# Mutating a nanobody against a nuclear transport factor 2 family protein

An aspartate stood out at the binding site, its charged side chain set on a strand among greasy methionines and phenylalanines. The target was a nuclear transport factor 2 family protein from a Gammaproteobacteria bacterium, and the binder was a nanobody (VHH). All structures and binding effects here were predicted by computer and are not laboratory observations.

Target sequence: MSRTSDIAEVRSIIEKYIQGSGTGDAELLRSIFHKDAVMMGAMGDDSMEGTPEPFFKMVDDAPPLLDSGADYLAEIVDIQVFGKAAIATLSEEGFFGMGFVDSFHLLNTDGEWKITSKVFNRD

Starting nanobody: EVKLVESGGGLVQPGGSLRLSCAASGSTFSIVVMGWYRQTPGKQRDLVADIFYNGVTKYGDSVKGRFTISRDNTKNTVYLQMNSLKPEDTAVYYCYGKKLFRKEYWGQGTQVTVSS

The two are predicted to dock like this:
């Protein structure tokens, strides 16, 4: 596998993250996260520590961002691939009126890329 | 910790109006959803209305067109304007708040009674 192909595949995973978040597709989001993934983040003086399940539930329970007229925008800031591991950085605006910077770690297992961790900061 | 305090309940005649308020205090930075559920004895709590930090709203079918939810993010307060009240709106109304990716917080409830 070429490095260019691996970068494109990792980009595709992050684009599915953006799509799932914007359209309210929690099933799509579950499909791109590793079953043992962790999700942690800072929200001012609050923090989140655990799995991505609370994130999936919020996406599933809420009206879809794009259907509700919300201005959800996201931009991939960086992707780096090193063998079967990768990192990516995403900037999000308008996720239920909030902004985030997300850092992802990804792993390729048996030819399939999955997100193994997300660490975020709420703007 | 988040503390939710409801006010504005009471007794009203059919066809009347009430305005409920709920103020959130404590660590409120990440409260993304605020709203109201109601409960009659022996039944589960039913959604009345939700409002998200960005102003998006969701209403229960039985209150659409009669109730209006709004929020003031600078005061961490949610309001429920209840118009055209009916006897079936009689219930304990609970304020709730949900932090981003976390458990819900609930108020103690305020009684609304619609009766002649």
């Amino acid at each position: 596998m070429s490095r260019t192909s691996d970068i494109a595949e990792v980009r595709s995973i992050i684009e599915k993250y953006i799509q799932g978040s914007g359209t309210g597709d929690a099933e799509l989001l579950r499909s791109i996260f590793h079953k043992d993934a962790v999700m942690m983040g800072a929200m001012g003086d609050d923090s989140m520590e655990g799995t991505p399940e609370p994130f999936f539930k919020m996406v599933d329970d809420a009206p879809p961002l794009l259907d509700s007229g919300a201005d959800y925008l996201a931009e991939i800031v960086d992707i780096q691939v090193f063998g079967k591991a990768a990192i990516a950085t995403l900037s999000e605006e308008g996720f239920f009126g909030m902004g985030f910077v997300d850092s992802f770690h990804l792993l390729n297992t048996d030819g399939e890329w999955k997100i193994t961790s997300k660490v975020f900061n709420r703007d | 910790e988040v503390k939710l305090v409801e006010s504005g309940g009471g007794l009203v005649q059919p066809g009347g109006s009430l305005r409920l308020s709920c103020a959130a205090s404590g660590s409120t930075f990440s409260i993304v959803v605020m709203g109201w559920y109601r409960q009659t004895p022996g039944k589960q709590r039913d959604l009345v209305a939700d409002i998200f930090y960005n102003g998006v709203t969701k209403y229960g079918d039985s209150v659409k067109g009669r109730f209006t939810i709004s929020r003031d993010n600078t005061k961490n307060t949610v309001y429920l304007q209840m118009n055209s009240l009916k006897p079936e709106d009689t219930a304990v109304y609970y304020c709730y708040g949900k932090k981003l990716f976390r458990k819900e917080y609930w108020g103690q409830g305020t009684q609304v009674t619609v009766s002649s």

Numbering runs sequentially along each chain, without an antibody convention. In the starting model, that aspartate, target D46, paired with binder K99. Nearby, CDR3 reached into a hydrophobic pocket, while CDR1 lay against target M43 and R122, and CDR2 against target P63 and F96. A script made each variant from the best design so far, called the reference. Mutations always refer to the binder.

## 1. S27→F / Y53→W

S27→F / Y53→W underperformed the starting design in silico. Binder S27 in CDR1 had only grazed target D46, and Y53 in CDR2 had brushed target F96, G97 and R122. The variant could not be docked reliably, leaving it unclear whether either larger ring clashed.

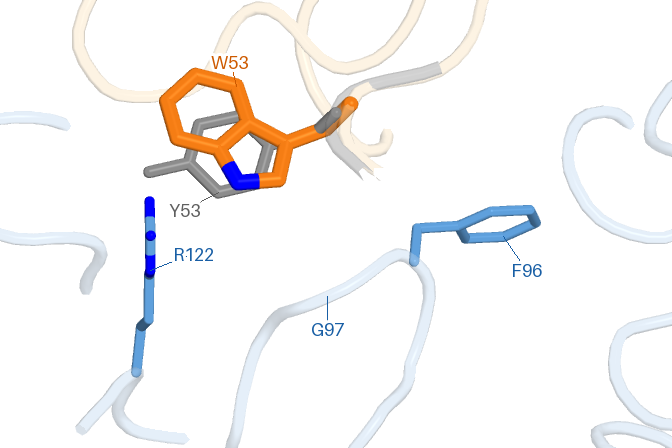
Y53→W beside target F96, G97 and R122, with the old side chain gray, the new one orange and the target's residues blue. Each close-up shows one of several predicted models, with close polar atoms joined by dashes; the text counts only contacts that most of the models share.

## 2. S30→G / K99→R

With S30→G / K99→R, the nanobody underperformed in silico and had no dependable pose. Both original residues had engaged target D46, S30 by a hydrogen bond and K99 by a salt bridge. Glycine removes the hydroxyl and arginine reshapes the positive charge, so either may have disturbed this polar spot.

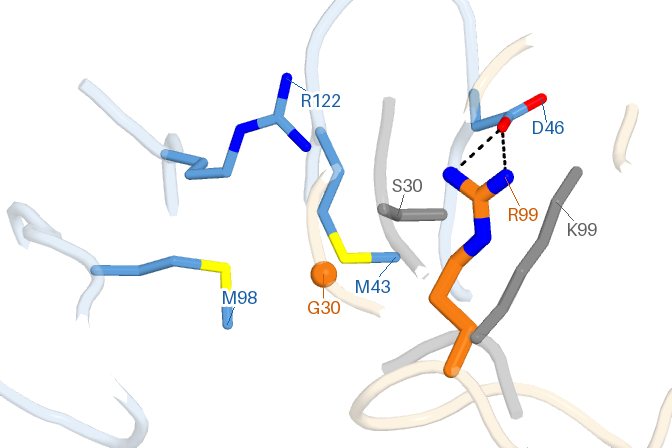
K99→R and S30→G with target M43, D46, M98 and R122.

## 3. V56→G / F101→Y

V56→G / F101→Y outperformed the starting design in silico and became the reference. In CDR2, glycine gave up valine's packing against target P63 and S68. In CDR3, tyrosine kept phenylalanine's hold on target M39, M48, P54, F55 and F120, adding M43 but losing M58 and F95. Binder Y53 also settled onto target F96 and G97. Flat rings suit a methionine-lined pocket, but neither mutation could be credited alone.

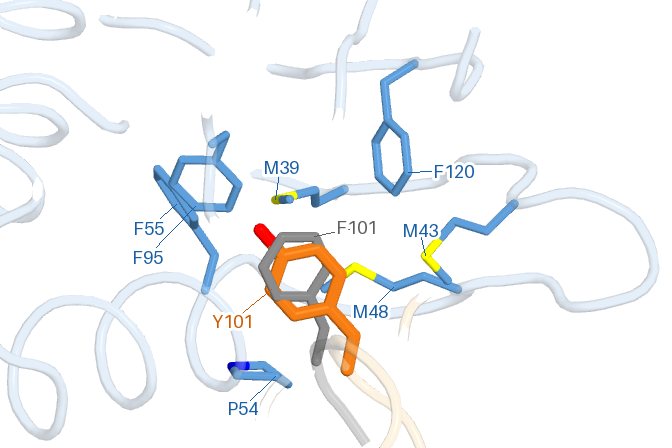
F101→Y among target M39, M43, M48, P54, F55, F95 and F120.

## 4. S30→T / F52→Y

The pair S30→T / F52→Y outperformed the reference in silico, and both were carried forward. Threonine lost the hydrogen bond that serine had by then formed with target R122. Tyrosine retained target A62 and P63 and also reached F96, while binder K58 came to rest on target P63. Fuller CDR2 packing may explain the gain, since aromatic rings sit well against proline.

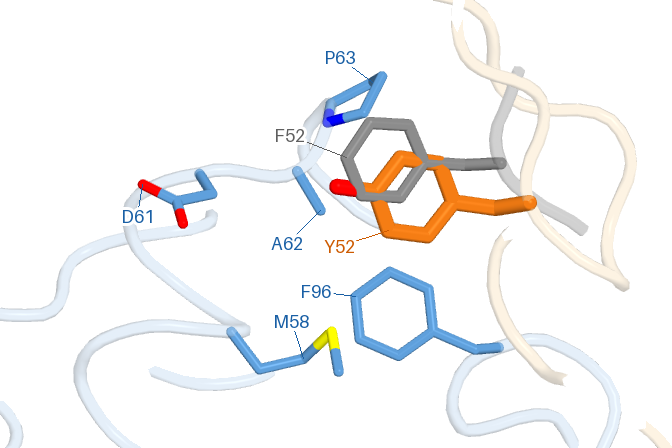
F52→Y with target M58, D61, A62, P63 and F96.

## 5. V32→Y / L100→M / R102→G

In silico, V32→Y / L100→M / R102→G outperformed the reference and replaced it. Binder M100 kept leucine's contacts with target M43, M98 and F100 and extended to M58, F95 and F96. Binder Y32 held target M58 and F96 but released M98, and G102 lost arginine's hydrogen bond to the backbone of target S47. Flexible methionine may have filled the uneven hydrophobic surface better, although its contribution was not isolated.

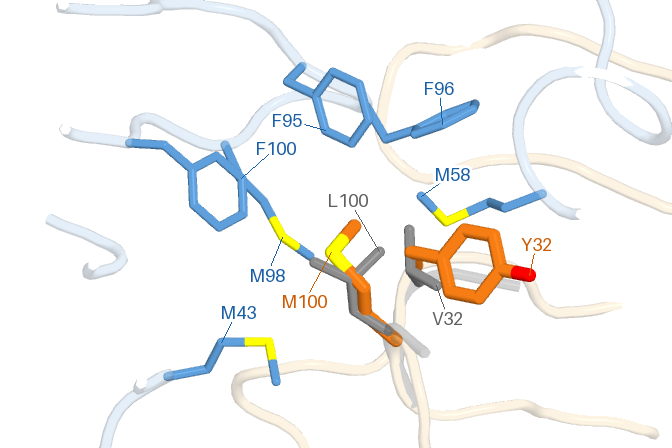
L100→M and V32→Y against target M43, M58, F95, F96, M98 and F100.

## 6. Y53→D / Y101→T

Y53→D / Y101→T underperformed by a wide margin in silico. Binder Y101 had filled the pocket, whereas threonine merely skimmed target M43, S47, M48 and P54. Aspartate stayed on target F96 but lost G97. The emptied pocket was the likeliest cause, and new CDR2 contacts with target D61 and L65 did not compensate.

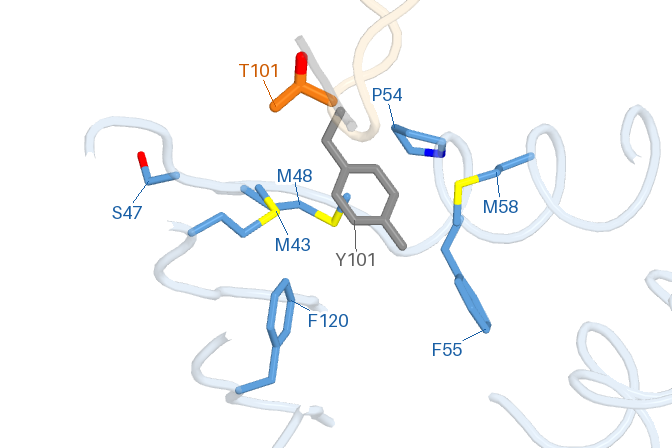
Y101→T with target M43, S47, M48, P54, F55, M58 and F120.

## 7. T30→W / Y52→M / K58→R

The variant T30→W / Y52→M / K58→R underperformed badly in silico. In the reference, binder T30 now hydrogen-bonded to target D46, Y52 covered target A62, P63 and F96, and binder K58 bonded to the backbone of target D61. No trustworthy pose emerged, so crowding at position 30 and loss of the ring at 52 remained only possible explanations.

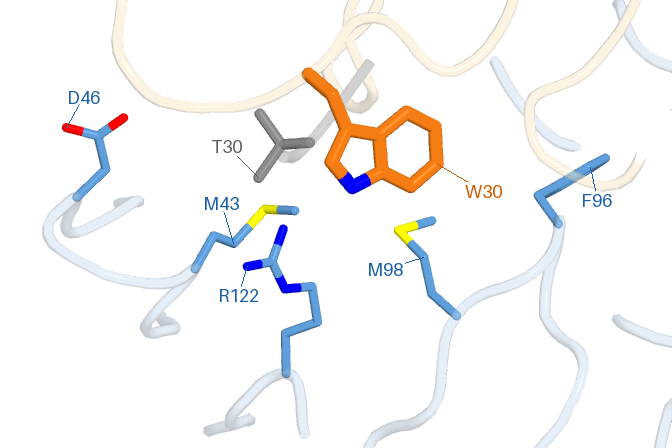
T30→W near target M43, D46, F96, M98 and R122.

## 8. T30→S / Y52→K / Y53→P

T30→S / Y52→K / Y53→P heavily underperformed the reference in silico, and its placement was uncertain. Serine preserved the CDR1 hydroxyl, but CDR2 lost both rings that had lain on target F96. A charge facing that nonpolar patch, or proline's constraint on the backbone, could have been responsible.

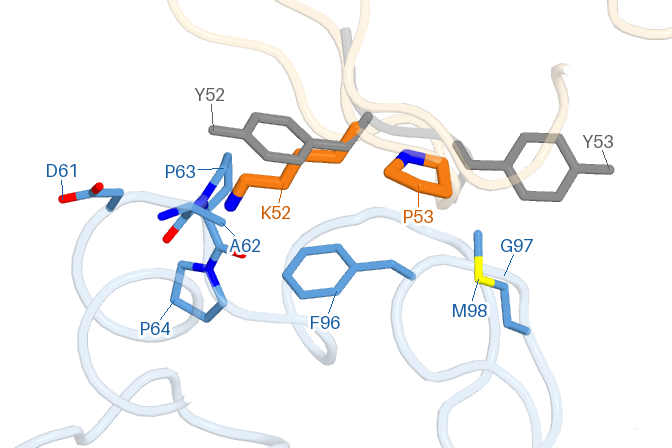
Y52→K and Y53→P laid onto the earlier design's pose, with target D61, A62, P63, P64, F96, G97 and M98.

## 9. Y32→M / Y52→W / N54→S

For Y32→M / Y52→W / N54→S, the result was marked underperformance in silico. Methionine added target M98, tryptophan added target M58 and D61, and serine touched F96 as asparagine had. However, binder Y53 came off target F96 and binder K58 off P63. The bulkier ring may have displaced its neighbours, but the contacts did not explain so large a drop.

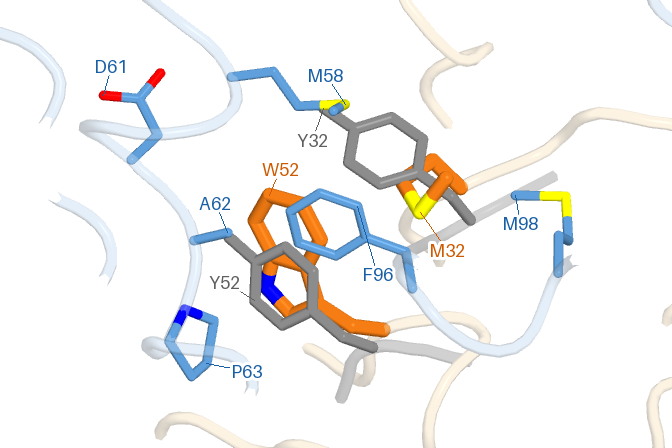
Y52→W and Y32→M with target M58, D61, A62, P63, F96 and M98.

## 10. F29→W / N54→H / M100→L

F29→W / N54→H / M100→L underperformed in silico. Tryptophan reproduced phenylalanine's contacts with target M43, G44 and R122. Histidine kept target F96, added L65 and A70, and bonded to the P63 backbone. Leucine, however, no longer reached target F95 or F96, consistent with a preference for the longer, unbranched methionine.

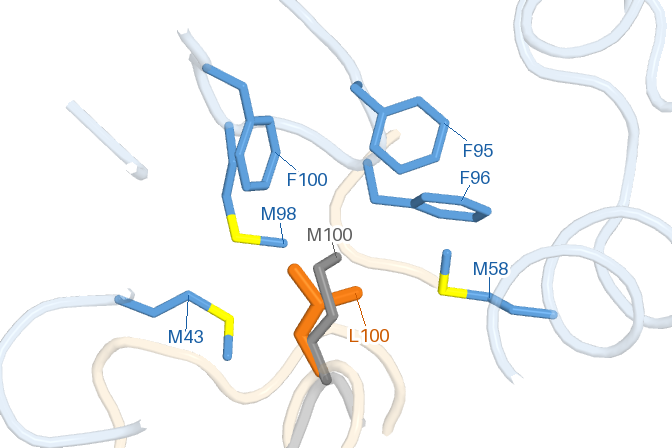
M100→L against target M43, M58, F95, F96, M98 and F100.

## 11. F29→N / N54→L

Combining F29→N / N54→L gave a variant that underperformed in silico. Asparagine retained the backbone hydrogen bond to target R122 but none of the ring's packing on M43, G44 and R122. Leucine lay on target G97 instead of F96, and binder Y53 also lost F96. Thinner packing in both loops was a plausible cause.

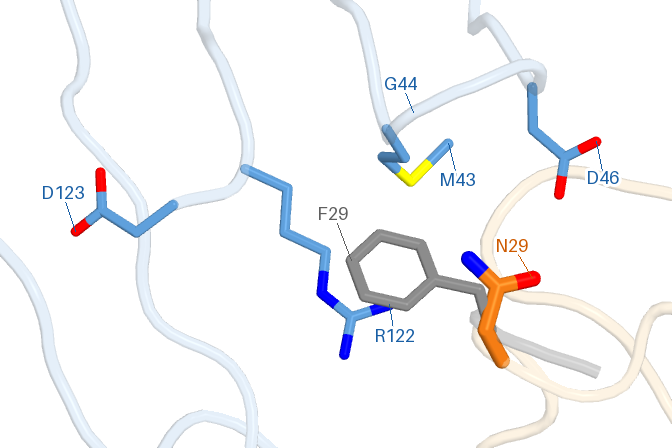
F29→N beside target M43, G44, D46, R122 and D123.

## 12. F29→H / Y52→L / K99→N

F29→H / Y52→L / K99→N underperformed sharply in silico and yielded no credible pose. Neutral asparagine cannot replace lysine's salt bridge to target D46. The other mutations put a more polar ring where F29 had met target M43 and removed the ring facing target P63, so any of these changes could have mattered.

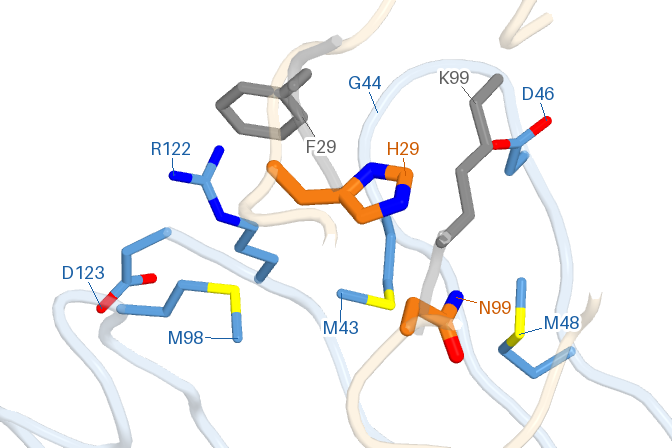
F29→H and K99→N with target M43, G44, D46, M48, M98, R122 and D123.

## 13. T30→H / T57→L / Y101→W

In silico, T30→H / T57→L / Y101→W greatly underperformed the reference. Histidine traded the hydrogen bond to target D46 for bonds to R122 and the M43 backbone, while binder F29 lost target G44. Leucine, like threonine, scarcely met target P63, and tryptophan touched the same pocket residues as tyrosine. It may have fitted too tightly, but the contacts left the loss largely unexplained.

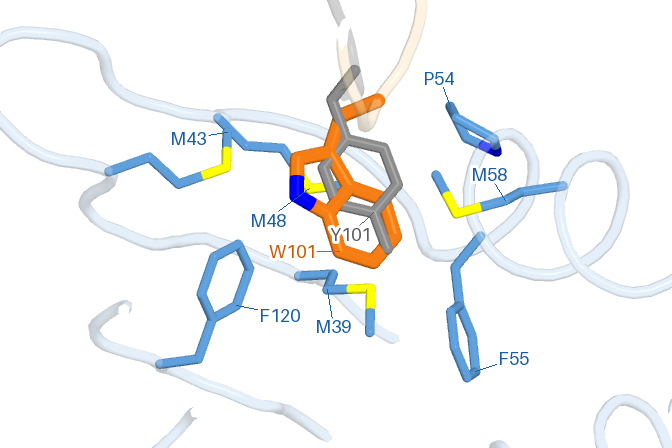
Y101→W among target M39, M43, M48, P54, F55, M58 and F120.

## 14. Y32→R / Y52→T / N54→D

The mutations Y32→R / Y52→T / N54→D led to severe underperformance in silico. All the original residues had touched target F96. Introducing charges around that hydrophobic ring while shrinking binder residue 52 was probably unfavorable, though no reliable pose was available to check.

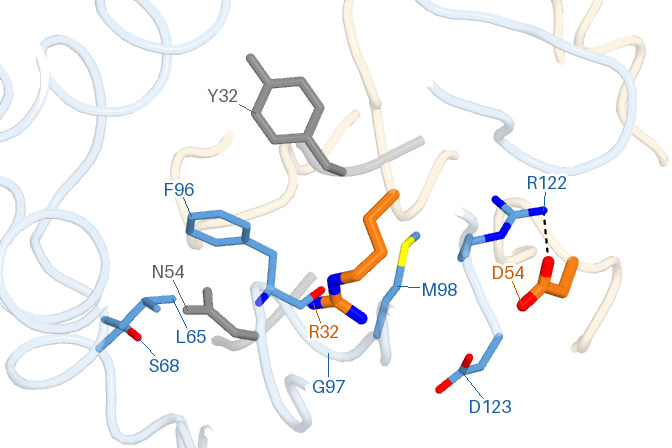
Y32→R and N54→D with target L65, S68, F96, G97, M98, R122 and D123.

## 15. Y52→K / G56→F

Y52→K / G56→F strongly underperformed in silico, again without a settled pose. Lysine removed the aromatic face from target P63 and F96. Phenylalanine added bulk where glycine had only just reached target P63 and S68, possibly crowding that loop.

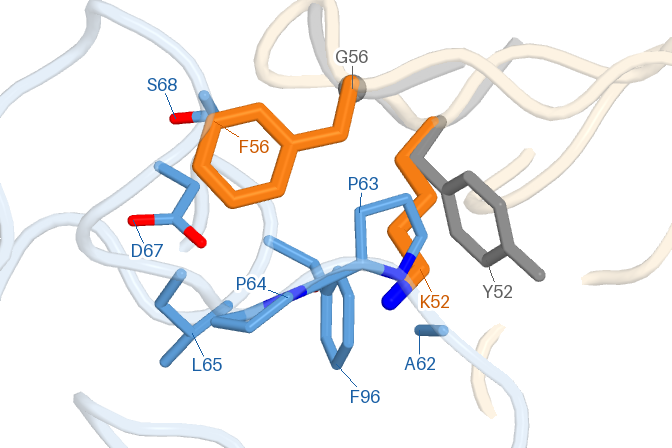
Y52→K and G56→F laid onto the earlier design's pose, with target A62, P63, P64, L65, D67, S68 and F96.

## 16. Y32→L / Y53→S

Y32→L / Y53→S roughly matched the reference in silico and was not adopted. Leucine covered target M58 and F96 as tyrosine had, while serine exchanged packing on target F96 and G97 for a hydrogen bond to the F96 backbone. Neither position appeared to require a ring.

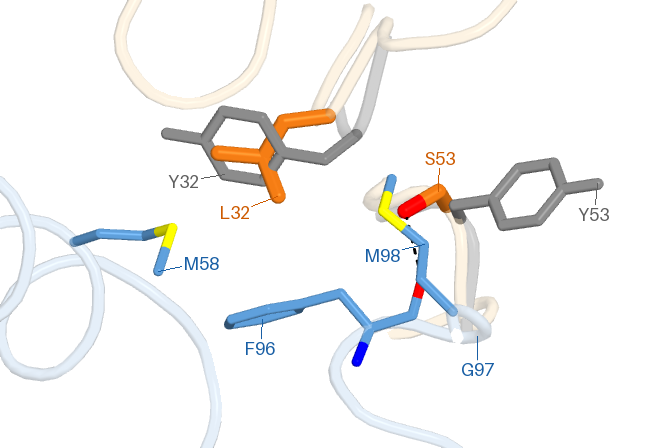
Y32→L and Y53→S beside target M58, F96, G97 and M98.

## 17. F29→L / Y101→F

With F29→L / Y101→F, the variant underperformed in silico. Phenylalanine preserved tyrosine's pocket contacts, but leucine made only glancing contact with target M98 and R122, losing F29's packing and backbone hydrogen bond. That pointed toward position 29, although the missing hydroxyl at 101 could also have contributed.

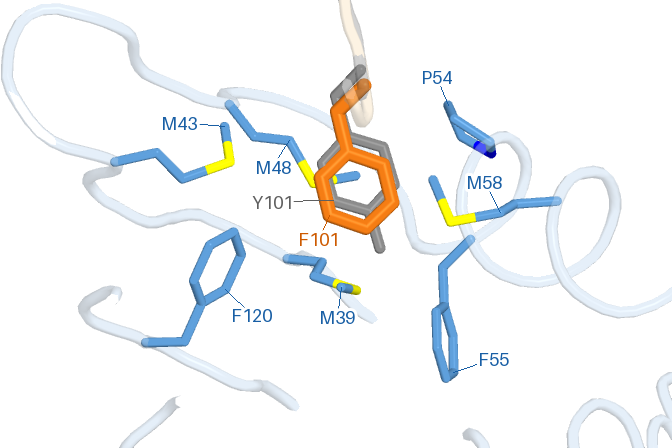
Y101→F among target M39, M43, M48, P54, F55, M58 and F120.

## What the predictions favor

The best design was variant 5, which far outperformed the start in silico and had a confidently predicted interface. It carried S30→T / V32→Y / F52→Y / V56→G / L100→M / F101→Y / R102→G.

Final nanobody: EVKLVESGGGLVQPGGSLRLSCAASGSTFTIYVMGWYRQTPGKQRDLVADIYYNGGTKYGDSVKGRFTISRDNTKNTVYLQMNSLKPEDTAVYYCYGKKMYGKEYWGQGTQVTVSS

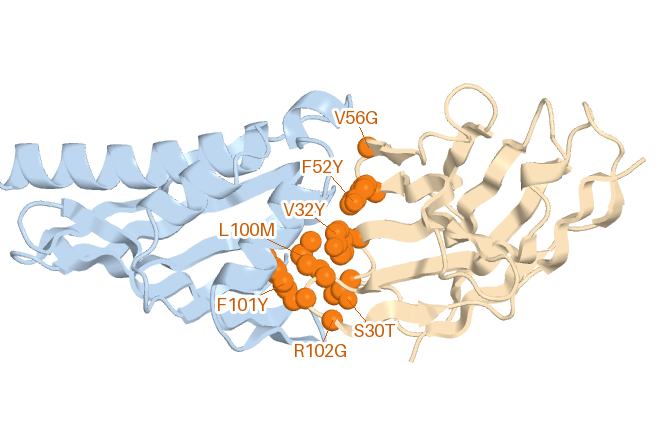
The whole final complex, with the target pale blue, the binder pale orange and side chains that differ from the start as orange spheres.

Because mutations came in groups, each preference remained an inference. At the core, the predictions favored a single aromatic ring at binder position 101, in the pocket lined by target M39, M48, P54, F55 and F120, with methionine at binder 100 reaching target F95 and F96. On the flanks, they favored phenylalanine at 29 against target M43 and R122, and tyrosine at 52 against target P63 and F96. Target D46 was best served by lysine at 99 and a small hydroxyl residue at 30. Binder positions 32 and 53 looked more tolerant, accepting leucine and serine together.

The predictions argued against emptying the pocket or enlarging its ring, placing charges around target F96, adding bulk at binder positions 30 or 56, and moving away from F29 or Y52, even when a replacement touched more of the target.